# A nanobody against a Halapricum output domain

The nanobody (VHH) covered a helix, a neighbouring strand and the adjoining loops of a halobacterial output domain-containing protein from Halapricum. This surface offered hydrophobic side chains, acidic groups and backbone available for hydrogen bonding.

Target: MSEDIEKHASGGDARPEGNFHEALQELLISAHENGIDVTGGWQIVPEGDTALAWDVEITQLARETTHQSPTTDRFPIDSILTAVASHEGVEKTELPPLQDSIDVESLETMFDDLADGQPGEVTFYYSGHRVTVYGDGRITVEG

Starting binder: DVQLQASGGGSVQAGGSLRLSCVASQNIFSKSRSGWYRQVPGSQRERVALIHQNIIAYAGSVEGRFTISRDNAKNSIYLQMNNLKPEDSAVYYCRAILRSDYWGQGTQVTVSS

All structures and binding outcomes were computed, not measured. Numbering runs sequentially along each chain, without an antibody scheme. Every change was made in the binder, and each mutant was built on and compared with the reference, the best design up to that point.

In the starting model, the binder's CDR2 dominated the interface. Its Ile55 lay against the target's Ile102, Ser106, Leu107 and Met110, while its residues 56 and 58 paired backbone to backbone with the target's Thr123 and Glu121.

## 1. L50I/N54G/I55Y

With L50I/N54G/I55Y introduced, predicted affinity fell sharply. No reliable complex was obtained. The binder's Leu50 and Asn54 had only grazed the target, whereas Ile55 had filled a largely hydrophobic patch. Tyrosine may have been too bulky there, although the three changes were not separated.

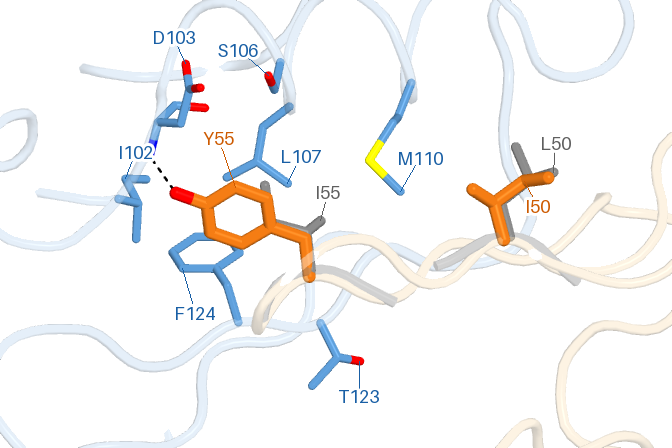
I55Y and L50I near the target's Ile102, Leu107 and Met110, with old side chains gray, new ones orange and target residues blue. In every panel, a dashed line is a polar contact in that particular model; the text counts only contacts that most of the models share.

## 2. Y58R

The Y58R mutation was predicted to boost affinity. Like tyrosine, arginine at this CDR2 position lay against the target's Glu121 and bonded to its backbone, but it added a salt bridge to the carboxylate. The binder's Glu63 also stopped pressing on that like-charged residue. Charge complementarity probably explained the gain, and this mutant became the reference.

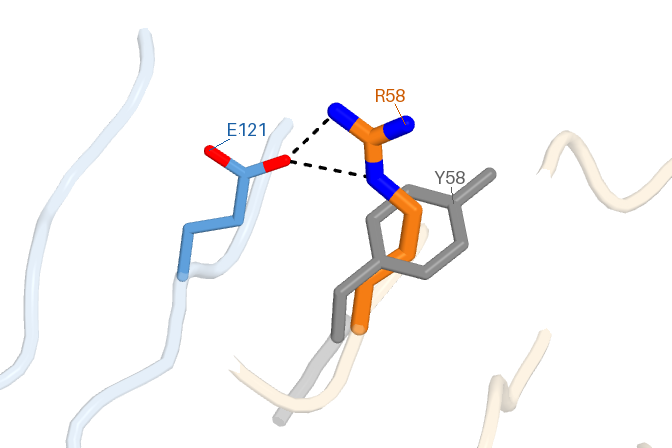
Y58R beside the target's Glu121.

## 3. R58Q

Given R58Q, the model expected diminished binding. Glutamine preserved the backbone pairing and packing with the target's Glu121, but replaced the salt bridge with a hydrogen bond. A neutral amide was apparently a poorer partner for this acid, so Arg58 stayed.

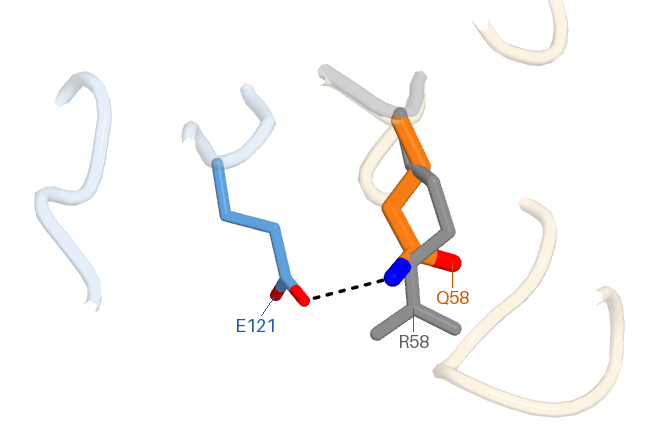
R58Q beside the target's Glu121.

## 4. N54P/R58S

With N54P/R58S introduced, computed affinity dropped steeply. The model could not place the binder with confidence. Serine could not reproduce arginine's salt bridge to the target's Glu121, and proline may have distorted CDR2 just before the binder's Ile55. Either could have contributed.

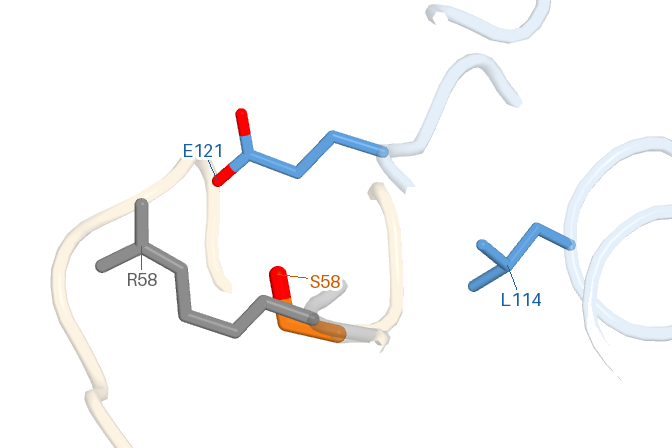
R58S with the target's Leu114 and Glu121.

## 5. R33N/N54D/A57P

The R33N/N54D/A57P combination severely compromised predicted affinity. The binding arrangement became uncertain. In the reference, Arg33 of CDR1 had rested on the target's Thr109, and Ala57 of CDR2 on its Met110. Proline between the binder's two strand-pairing residues was a plausible cause, though the other changes could not be excluded.

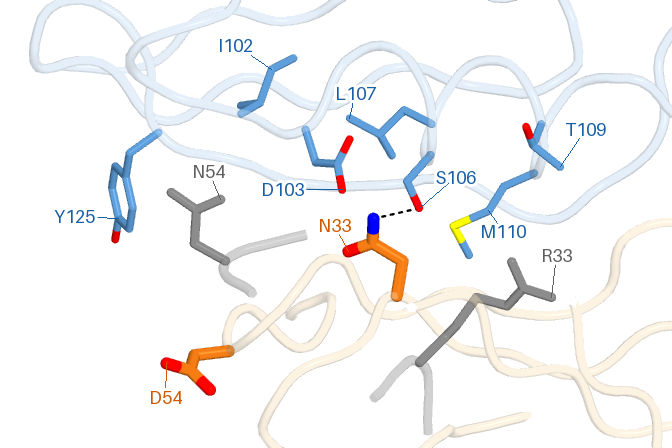
R33N and N54D with the target's Ile102, Asp103, Thr109 and Met110.

## 6. I55L

Given I55L, weaker binding was expected. Leucine kept all of isoleucine's partners on the target and also reached Phe124, so lost contacts did not explain the decline. Isoleucine's branching near the backbone may have suited the patch or the loop conformation better, and it was retained.

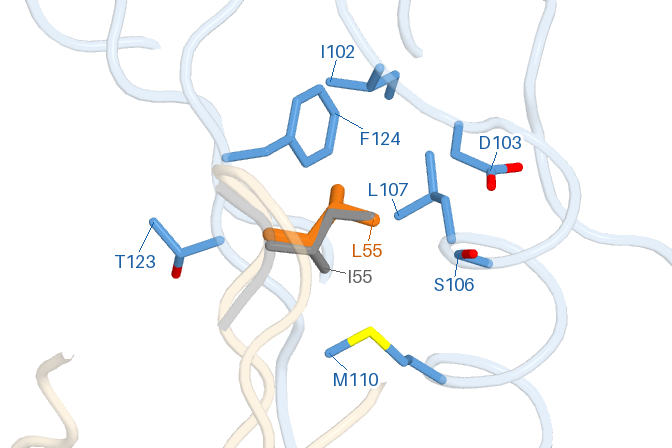
I55L among the target's Ile102, Leu107, Met110 and Phe124.

## 7. A59E

With A59E introduced, modelled affinity held roughly steady. The CDR2 alanine had skimmed the target's Pro119 and Gly120, and glutamate brushed a wider area, including Asp113 and Leu114, without engaging it firmly. The position seemed peripheral enough to tolerate a charge. The reference was unchanged.

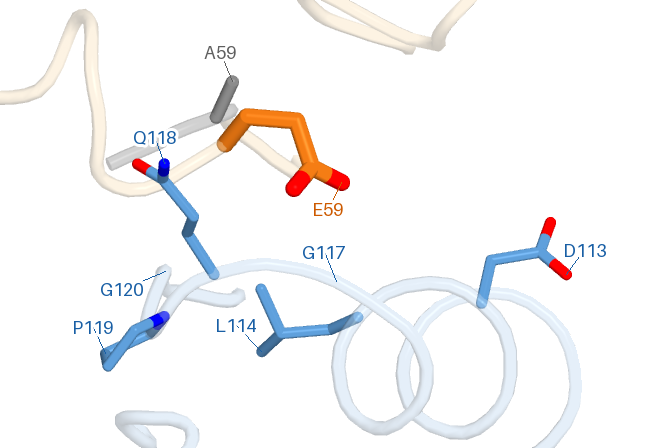
A59E near the target's Asp113, Leu114, Pro119 and Gly120.

## 8. S30E/I56L/R58Y

The S30E/I56L/R58Y combination was predicted to compromise affinity. Position 30 in CDR1 had no lasting target contact in either form, and the binder's Leu56 kept the backbone bond to the target's Thr123. Tyrosine, however, gave up the salt bridge to the target's Glu121. That reversal of the earlier gain was the likeliest explanation.

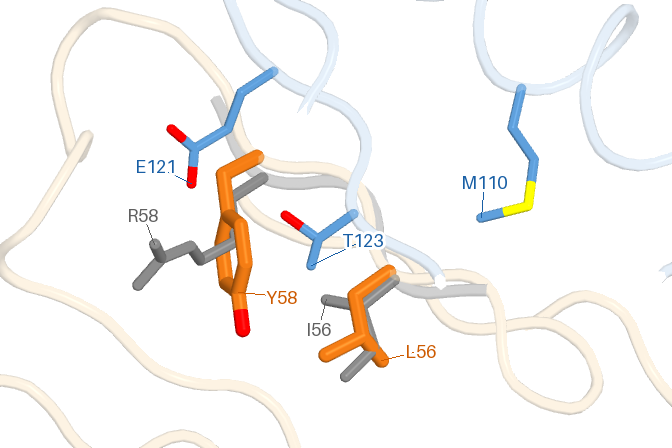
R58Y and I56L with the target's Met110, Glu121 and Thr123.

## 9. R33Y/H52K

Given R33Y/H52K, the model expected improved binding. Where the binder's Arg33 had touched the target's Thr109, tyrosine lay on Met110 and hydrogen-bonded to Asp113, pairing a hydrophobic ring and a hydroxyl with suitable partners on the helix. In CDR2, Lys52 kept histidine's contacts with the target's Ser106 and Met110, while Leu50 gained packing on its Leu114. The two changes were not separated, and both entered the new reference.

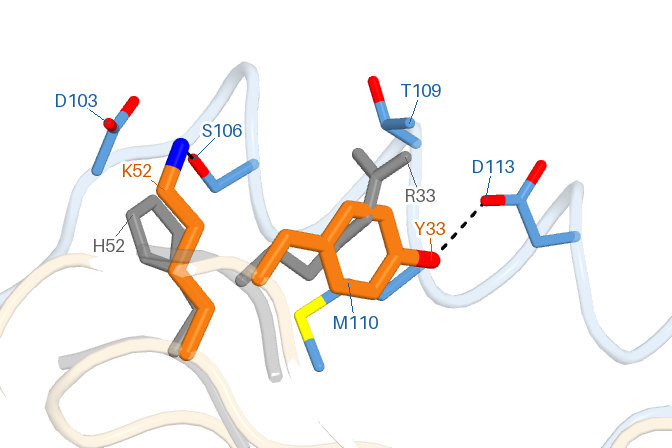
H52K and R33Y with the target's Ser106, Thr109, Met110 and Asp113.

## 10. I51G/N54K

With I51G/N54K introduced, predicted affinity fell greatly. No dependable binding mode emerged. Both original CDR2 residues had met the target only lightly, so their contacts did not account for the loss. Removing the binder's Ile51 side chain may have loosened the support beneath the loop.

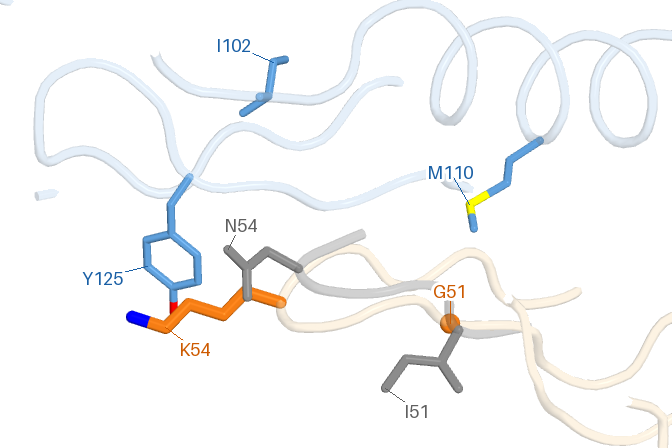
N54K and I51G with the target's Ile102, Met110 and Tyr125.

## 11. N54Y/A57H/R58M

The N54Y/A57H/R58M combination was predicted to impair affinity severely. The binder's placement was again unreliable. Its small Ala57 had sat against the target's Met110 and Leu114, where histidine may have lacked room. Methionine also removed the charge facing the target's Glu121, leaving several possible causes.

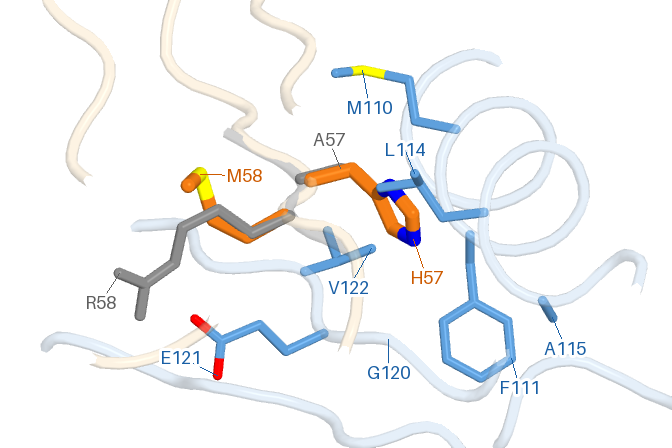
A57H and R58M, laid onto the earlier design's pose, with the target's Met110, Leu114, Glu121 and Val122.

## 12. I55L/I56V/R58K

Given I55L/I56V/R58K, much poorer binding was expected. The backbone pairing survived, but lysine, despite its charge, formed no salt bridge with the target's Glu121. The binder's Lys52 also lost its packing on the target's Met110. I55L had already been unfavorable alone, and the missing bridge probably compounded its cost.

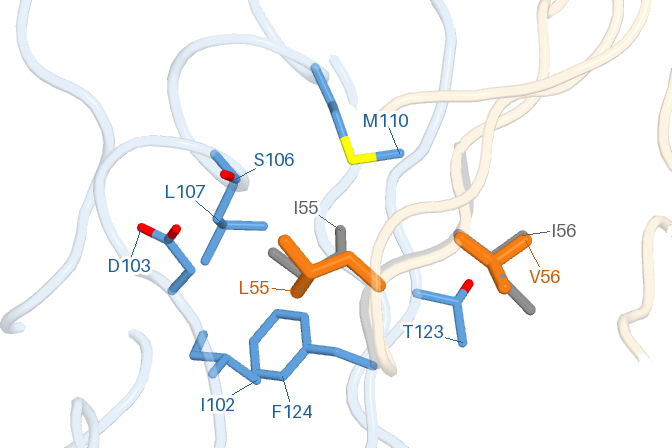
I55L and I56V, with the old binder laid onto the new pose, near the target's Ile102, Met110, Thr123 and Phe124.

## 13. Y33W/N54I

With Y33W/N54I introduced, computed affinity declined sharply. The model settled on no trustworthy complex. Tryptophan was larger than tyrosine and lacked the hydroxyl suited to the target's Asp113, while isoleucine made the binder's position 54 hydrophobic and branched. Their effects could not be distinguished.

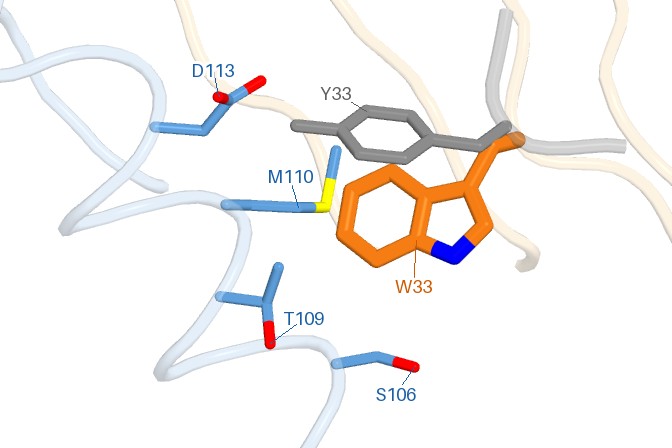
Y33W with the target's Ser106, Thr109, Met110 and Asp113.

## 14. Y33D

The Y33D mutation lowered predicted affinity. Aspartate made no persistent contact, forfeiting both the packing on the target's Met110 and the hydrogen bond to its Asp113. A short acid presumably suited neither partner, which supported a real role for the binder's Tyr33 in the model.

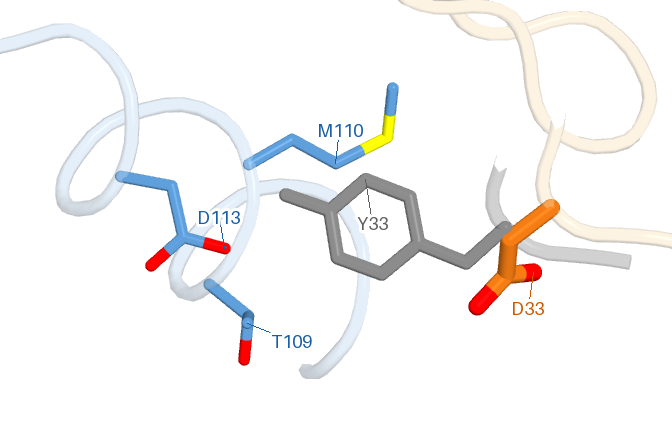
Y33D with the target's Thr109, Met110 and Asp113.

## 15. S30E/I56L/A57G

Given S30E/I56L/A57G, the model expected stronger binding. The binder's Glu30 made no steady contact, and Leu56 maintained the strand pairing. Glycine only grazed the target's Met110 and Leu114, on which alanine had rested.

Elsewhere, the binder's Tyr33 gained packing on the target's Thr109, and its Leu50 on Met110. Its Glu63 moved away from the target's like-charged Glu121, although its Gly60 lost a backbone bond to Pro119 and its Lys52 left Met110. Glycine may have let the binder settle differently against the helix, but was not tested alone. All three changes were carried forward.

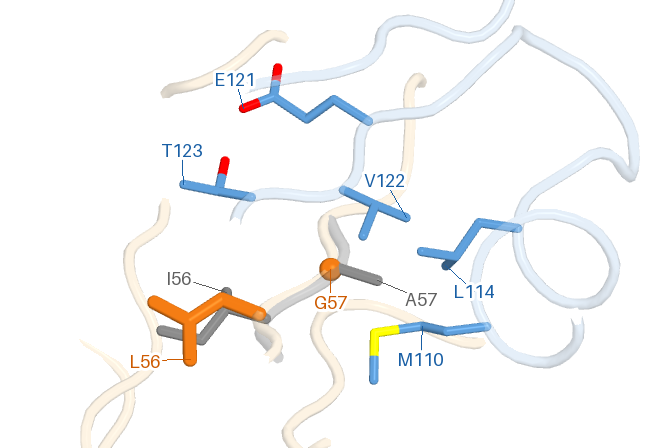
A57G and I56L with the target's Met110, Leu114, Val122 and Thr123.

## 16. N54G/L56V

With N54G/L56V introduced, predicted affinity stayed about level. The binder's position 54 remained in glancing contact, and its Val56 kept the backbone bond to the target's Thr123 while adding some packing. Glycine at 54 was thus tolerable here, suggesting that the first mutant had suffered from its other changes. The reference stood.

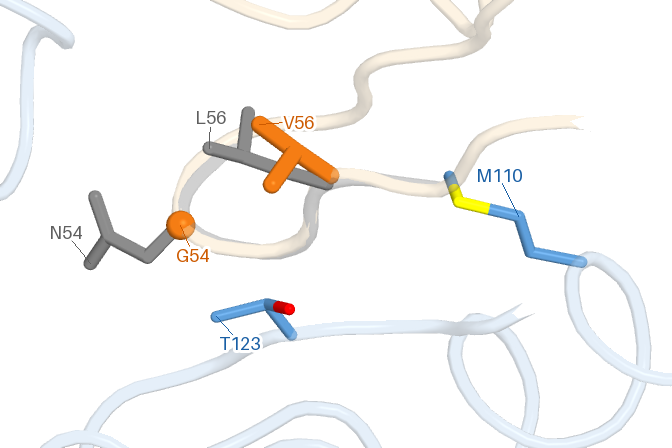
L56V and N54G, with the old binder laid onto the new pose, near the target's Met110 and Thr123.

## 17. L56K/G57A/R58Y

The L56K/G57A/R58Y combination was predicted to weaken affinity greatly. The binder's Lys56 kept the backbone pairing, and Ala57 packed on the target's Met110, Leu114 and Val122. Yet the salt bridge to the target's Glu121 vanished, the binder's Glu63 returned near that acid, and the helix contacts recently gained by its Tyr33 and Leu50 disappeared. These shifts probably outweighed the recovered backbone bond to the target's Pro119.

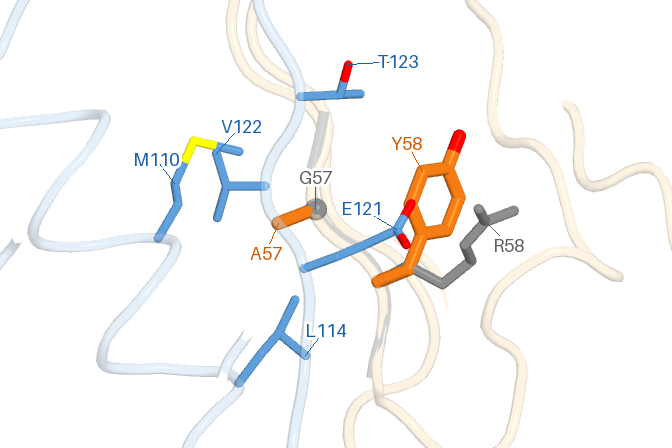
R58Y and G57A with the target's Met110, Leu114, Glu121 and Val122.

## What the target favored

The best design was mutant 15, carrying S30E/R33Y/H52K/I56L/A57G/Y58R. Its interface was modelled with confidence, and its predicted binding far exceeded that of the starting nanobody.

Final binder: DVQLQASGGGSVQAGGSLRLSCVASQNIFEKSYSGWYRQVPGSQRERVALIKQNILGRAGSVEGRFTISRDNAKNSIYLQMNNLKPEDSAVYYCRAILRSDYWGQGTQVTVSS

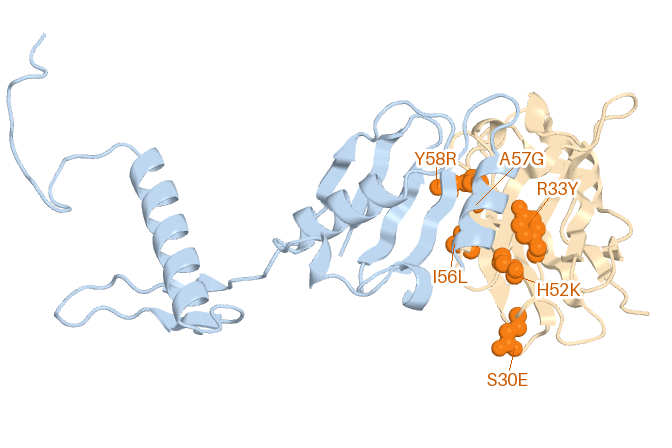
The final complex, with the target pale blue, the binder pale orange and side chains differing from the start as orange spheres.

Along the target's strand, the predictions favored backbone pairing through binder positions 56 and 58. Position 56 accommodated isoleucine, leucine or valine. Position 58 was best served by arginine, the only residue tried that formed a salt bridge with the target's Glu121. Between them, the best designs had a small residue, alanine or finally glycine.

Along the helix, they favored the binder's Ile55 on the patch around the target's Ile102, Leu107 and Met110, and its Tyr33 spanning Thr109, Met110 and Asp113. The binder's Leu50 covered the target's Met110 and Leu114, and its Lys52 hydrogen-bonded to Ser106. Framework Arg47, never varied, engaged the target's Asp113 and Leu114 and formed a salt bridge with Asp116.

The predictions argued against leucine at binder position 55, aspartate at 33 and replacing Arg58. Tyrosine at 55, tryptophan at 33, glycine at 51, proline or histidine at 57, and anything but asparagine or glycine at 54 appeared only in strongly disfavored combinations, so they warranted caution without being individually ruled out.